# Nanobody swaps against Darcynin 1

Target, Darcynin 1 from Rhodobacterales: MTQTPARPPQTTGPAPVPLTVFLLLRARPSWLALDRSAREALAGPALAEAFGARGIRLRHFDAEAFHGRVSDIAMAEVDGPLAWHCAMERLRDSPLLARDHFEVVDILPAIEDGFRLYEAAAATLPQT

Starting nanobody, numbered sequentially along the chain: QWQLVESGGGLVQAGGSLRLSCTASGFTVSRYGNGWYRQTAGNEREWVAFIARGGITNYADSVKGRFTISRDNAKNTVYLQMNSLKPEDTAVYYCATVVGSTLGGSELFFYWGQGTPVTVSS

Modelled complex:
């Protein structure tokens, strides 16, 4: 059994409110025709350049069995909309999107547990 | 402790060659995808070359035909052979290992070395 390397540290700095982005994708026939090694050789570089180089954590979910159009969901936690914009610009130029291996079905930004953040902000408001 | 250590960078004249090495300790490189990336001052990190677990290689258009990625599993080392170097290749070169699955439900990590500088003089 191969040991997994220690989890790399994320970028450090002030802790902004994270923006969670769900990228809903549909795998195209050109992707489905590739074997596992060919898929890795395309996806690894693309995801590393768009997300890994910016310290963006990414999780992947299979949705093909549950949704008629969406085959894949990528969940990213980013430091705000500009960070997402930069990552998405790089991903659009990658072979994954530029060579039509995937189409973007939807992009769903959200704030995790936003009600708790609202309550914390309300507690610091000055009284009038 | 798991490490990636790059070596082989330096100063070289245009048209010359360098071979970069990335030696892993604490894990086996052949269990993962491996790549080389580079970064110039004021720019984003750029992908250069990748070798998949099964050995299929892929290259950025800017380096195709000049650079070759390879892996020596017995030495637990990934190489980047850089030929016909141009001033535009001047950068800090990073090796990286992709940990996790790009097709599964696990968290995807990119483990990076510290980088080795390459300067190509005209």
């Amino acid at each position: 059994m191969t040991q997994t390397p220690a989890r790399p540290p994320q970028t450090t700095g002030p802790a902004p409110v994270p923006l969670t982005v769900f990228l809903l994708l549909r795998a195209r026939p050109s992707w489905l025709a590739l074997d596992r090694s060919a898929r890795e050789a395309l996806a690894g570089p693309a995801l590393a350049e768009a997300f890994g180089a910016r310290g963006i954590r990414l999780r992947h979910f299979d949705a093909e069995a549950f949704h008629g159009r969406v085959s894949d969901i990528a969940m990213a936690e980013v430091d705000g909309p500009l960070a997402w914009h930069c990552a998405m610009e790089r991903l659009r130029d990658s072979p994954l999107l530029a060579r039509d291996h995937f189409e973007v079905v939807d992009i769903l930004p959200a704030i995790e547990d936003g009600f708790r953040l609202y309550e914390a902000a309300a507690a610091t408001l000055p009284q009038t | 402790q798991w490490q990636l250590v790059e070596s082989g960078g330096g100063l070289v004249q245009a048209g010359g060659s360098l071979r970069l090495s990335c030696t892993a300790s604490g894990f086996t490189v052949s269990r993962y995808g491996n790549g080389w990336y580079r970064q110039t001052a004021g720019n984003e990190r750029e992908w250069v070359a990748f070798i998949a677990r099964g050995g299929i290689t892929n290259y950025a258009d800017s380096v195709k035909g000049r650079f070759t990625i390879s892996r020596d599993n017995a030495k637990n080392t990934v190489y980047l052979q850089m030929n016909s170097l141009k001033p535009e290749d001047t950068a800090v070169y990073y090796c990286a290992t992709v940990v996790g699955s790009t097709l599964g439900g696990s968290e995807l990590f990119f483990y990076w070395g510290q980088g080795t500088p390459v300067t190509v003089s005209s």

All structures and binding effects here are computed predictions, not experimental measurements.

## F50L and G104D

Problem: With the starting nanobody as template, what do F50L in CDR2 and G104D in CDR3 do?

Solution: The mutant ranks lower. Template F50 lies against target E40, A41, G44 and P45, and the G104 backbone hydrogen-bonds to target H60. The mutant cannot be placed reliably, so either the lost ring or the added carboxylate could be responsible.

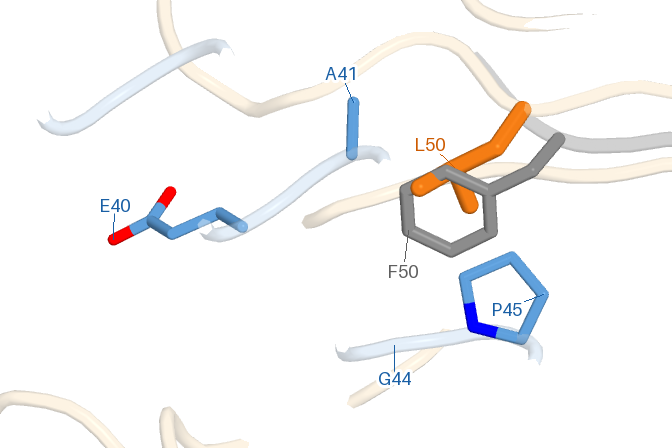
F50L beside target E40, A41, G44 and P45, with the old side chain gray, the new orange and target residues blue. Throughout, dashed lines are the polar contacts of just the one model drawn; the description keeps to bonds found in a majority of the models.

## I56T and S106G

Problem: How does pairing I56T in CDR2 with S106G in CDR3 affect the template?

Solution: Computed binding goes up sharply, and this becomes the template. I56 simply rested against target S37 and A38, whereas T56 hydrogen-bonds to S37 through side chain and backbone. S106 only grazed target R59 and H60, whereas G106 forms a backbone hydrogen bond with H60, perhaps helped by glycine's flexibility. Either swap, or both, may drive the gain.

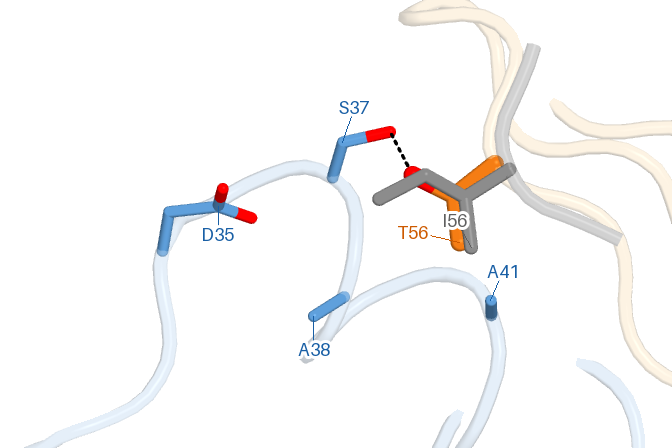
I56T with target S37, A38 and A41.

## G104S

Problem: What follows from G104S in CDR3?

Solution: The ranking is essentially unchanged, and the template stays. Glycine now only brushes target H60, and serine has similarly faint contact with target H60 and D62.

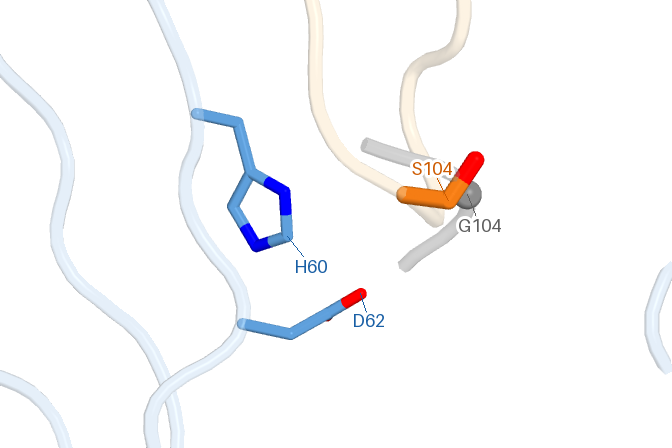
G104S near target H60 and D62.

## F50I and R53S

Problem: How does the CDR2 pair F50I and R53S fare?

Solution: It is predicted to weaken binding greatly. The swaps remove the ring covering the target helix and the salt bridge to target E40. No dependable model of the complex emerges, so the cause remains uncertain.

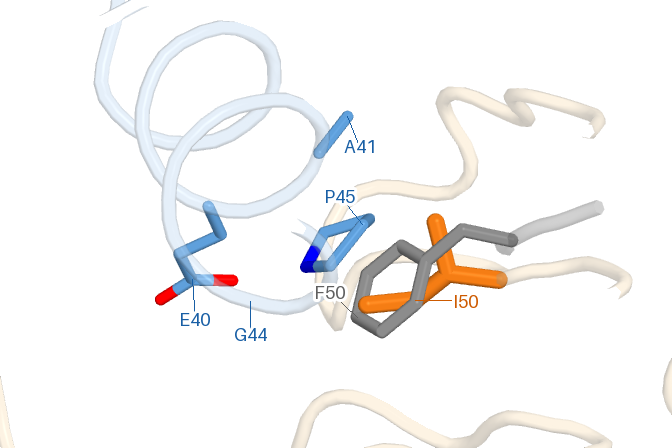
F50I with target E40, A41, G44 and P45.

## T102L and L108V

Problem: What happens when CDR3 takes T102L and L108V?

Solution: The mutant ranks higher and becomes the template. T102 scarcely reached target A43 and L47, while the larger, nonpolar L102 settles against L47. V108 keeps the backbone hydrogen bond to target L58 and now leans on that residue instead of L47. The pair may fit this hydrophobic patch better.

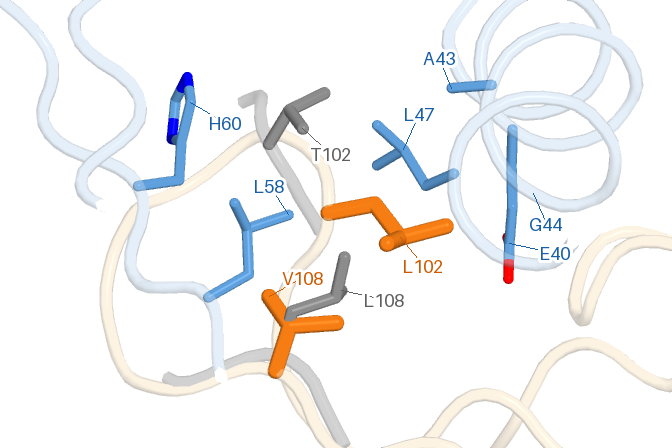
T102L and L108V among target A43, L47, L58 and H60.

## F50M and T56F

Problem: Where do F50M and T56F, both in CDR2, leave the design?

Solution: Computed binding goes down. M50 loses the ring's contact with target G44. F56 still meets target A41 but gives up hydrogen bonding to S37. Both losses plausibly contribute.

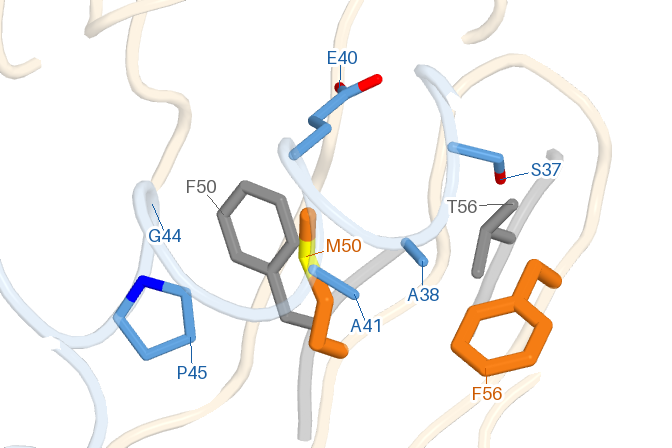
F50M and T56F along target S37, A41, G44 and P45.

## F109R

Problem: What is the effect of F109R in CDR3?

Solution: This swap is expected to enhance affinity and joins the template. F109 rested on target R7, while R109 has no lasting partner on the target. The contacts do not explain the gain, though a charged side chain may suit an exposed position.

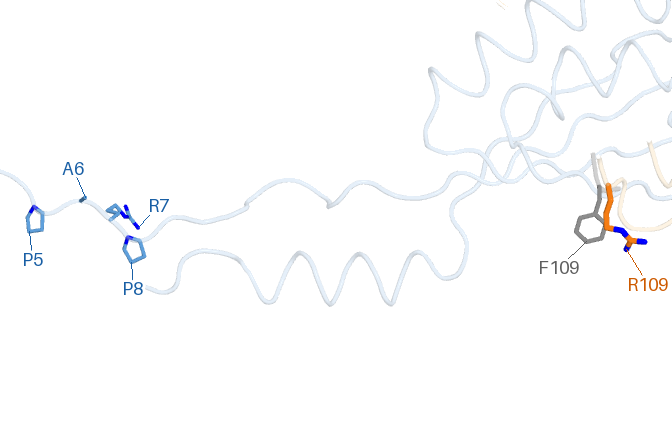
F109R near target P5, A6, R7 and P8.

## T56S

Problem: Does removing a methyl group from CDR2 with T56S matter?

Solution: Yes, the mutant ranks lower. Serine preserves the hydrogen bonds to target S37 but loses contact with target A38 and A41. Threonine's methyl therefore seems to supply useful packing alongside the hydroxyl.

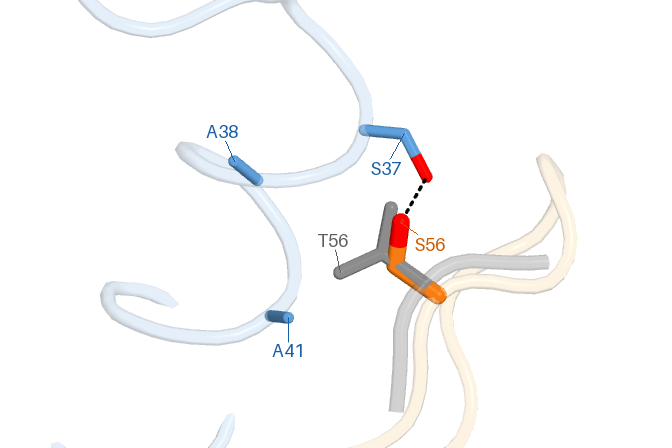
T56S with target S37, A38 and A41.

## L102V and V108L

Problem: What if two CDR3 residues trade places, as L102V and V108L?

Solution: The exchange is expected to reduce affinity. In the current template, L102 reaches target A43, H60 and F102, but the shorter V102 retains only A43. L108 keeps valine's contacts with target L58. Lost reach is one possible cause, although this mutant cannot separate the swaps.

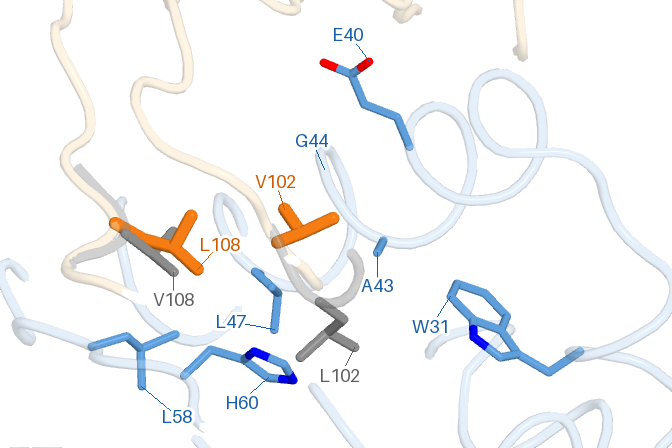
L102V and V108L among target A43, L47, L58 and H60.

## G33N and V108A

Problem: How do G33N in CDR1 and V108A in CDR3 compare with the template?

Solution: Computed binding drops steeply. N33 presses against target E40, and the backbone hydrogen bonds from binder positions 33 and 53 to that glutamate disappear, suggesting crowding. A108 keeps its backbone bond to target L58 but no longer packs there. Either disruption could matter.

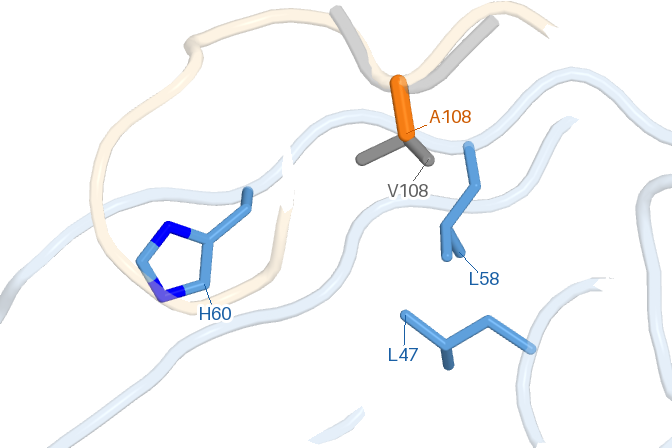
V108A with target L47, L58 and H60.

## A52M

Problem: What does A52M in CDR2 do?

Solution: The mutant ranks far lower. A52 nestles against target S37, E40 and A41, and with methionine no reliable binding arrangement is found. The space is probably too tight for a long side chain.

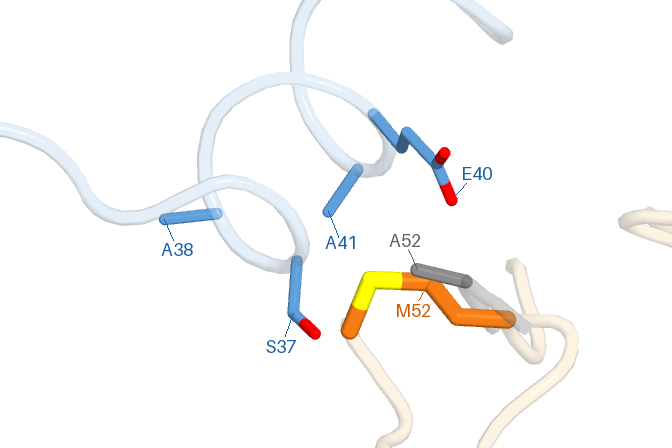
A52M beside target S37, A38, E40 and A41.

## R53F and G55D

Problem: What results from R53F and G55D in CDR2?

Solution: Computed binding holds about level, so the template stands. F53 loses the salt bridge to target E40 but keeps the backbone hydrogen bond, while D55, like glycine, only skims target S37. The salt bridge appears dispensable, at least in this pairing.

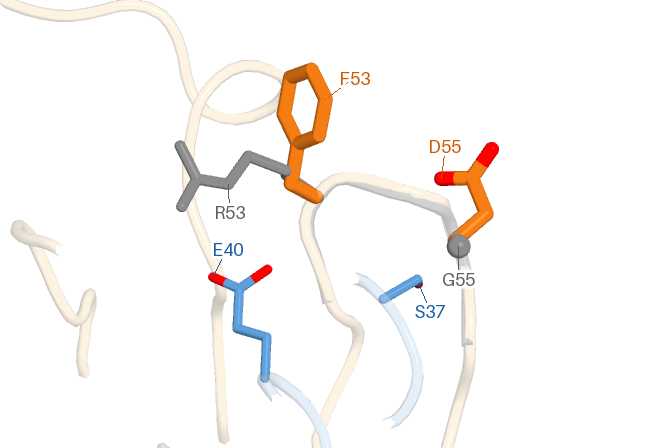
R53F and G55D near target S37 and E40.

## A52R and G106T

Problem: How does a mutant with A52R in CDR2 and G106T in CDR3 rank?

Solution: It ranks much lower, and its placement is uncertain. Arginine probably overfills alanine's space, as proposed for methionine. Threonine might also disturb the backbone pairing that G106 makes with target H60.

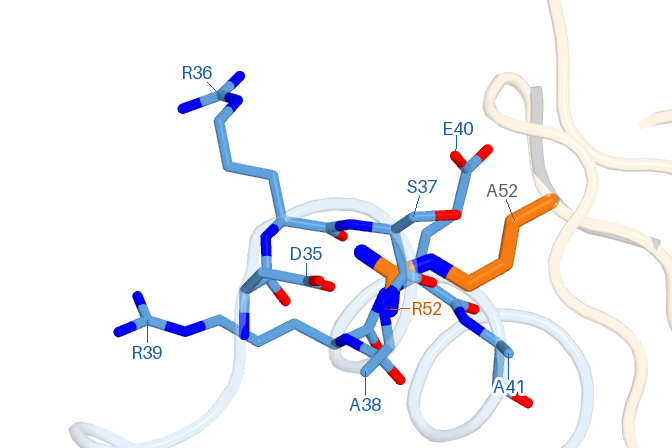
A52R laid onto the template's pose, with target residues D35 through A41.

## L102R and E107L

Problem: What do L102R and E107L do in CDR3?

Solution: They are expected to reduce affinity substantially. R102 leaves leucine's contacts with target A43, H60 and F102 and lies against target E40, near the like charge of R36. L107 touches target R59 but forfeits the salt bridge to R57. Both charge changes look unfavorable beside these target arginines.

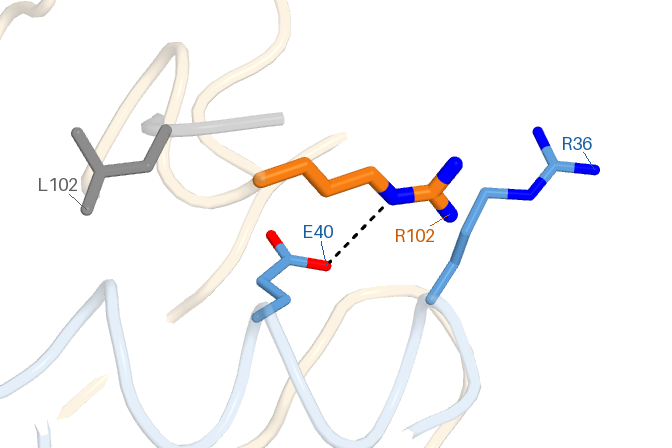
L102R near target R36 and E40, with the old binder laid onto the new pose.

## A52S and V108I

Problem: What about A52S in CDR2 with V108I in CDR3?

Solution: Predicted affinity stays about the same, and the template is kept. S52 remains small, gaining a hydrogen bond to target S37 while losing contact with A41. I108 keeps the backbone bond to target L58 and also reaches L47 and H60. The added contacts bring no clear net benefit.

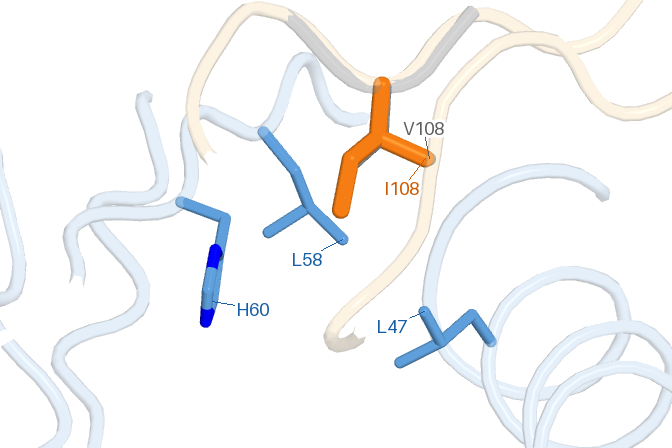
V108I with target L47, L58 and H60.

## V108L

Problem: What does the CDR3 swap V108L do alone?

Solution: It is predicted to weaken binding markedly. Leucine keeps the contacts with target L58 and adds L47, but binder Y37, V98 and W112 lose their packing against target E49, G44 and A48, respectively. Valine and isoleucine branch at the beta carbon, which may suit pairing with the target strand, whereas leucine may shift how the nanobody sits.

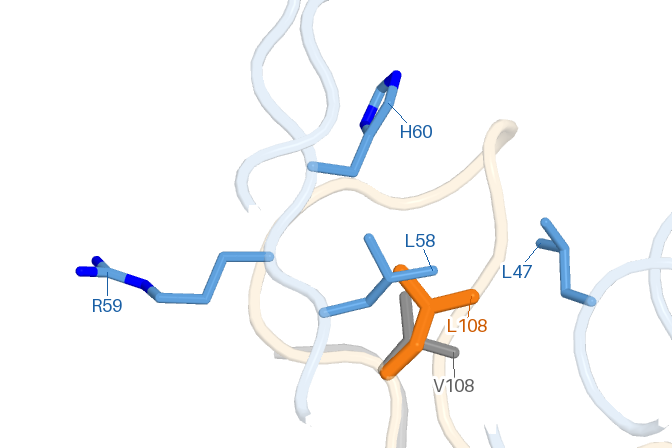
V108L with target L47, L58, R59 and H60.

## I56T, T102L, S106G, L108V and F109R together

The best design carries these five swaps and ranks far higher than the start.

Final sequence: QWQLVESGGGLVQAGGSLRLSCTASGFTVSRYGNGWYRQTAGNEREWVAFIARGGTTNYADSVKGRFTISRDNAKNTVYLQMNSLKPEDTAVYYCATVVGSLLGGGEVRFYWGQGTPVTVSS

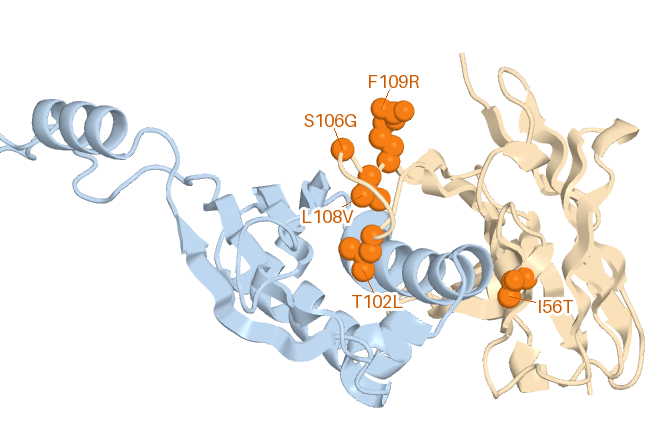
The final complex, with the target pale blue, the binder pale orange and side chains that differ from the start as orange spheres.

Along the target helix around S37 to P45, the predictions favor a close fit. Binder T56 offers both hydrogen bonding and packing, position 52 stays small, and the backbones of G33 and R53 hold target E40. Binder F50 seems worth keeping, although it is only ever replaced alongside another swap. Framework Y37, W47 and W112 cover the rest of the helix, and binder E44 pairs with target R54 and R90, but these positions are untested.

At the target strand, the predictions favor backbone pairing from binder G106 to target H60 and from a beta-branched residue at 108 to target L58. Nonpolar L102 and acidic E107 complete the binder's fit there, on evidence from paired swaps, and arginine is preferred to phenylalanine at 109.

The clearest things to avoid in the binder are bulk at 52, leucine at 108 and loss of the methyl at 56. Paired swaps also caution against asparagine at 33 and positive charge at 102.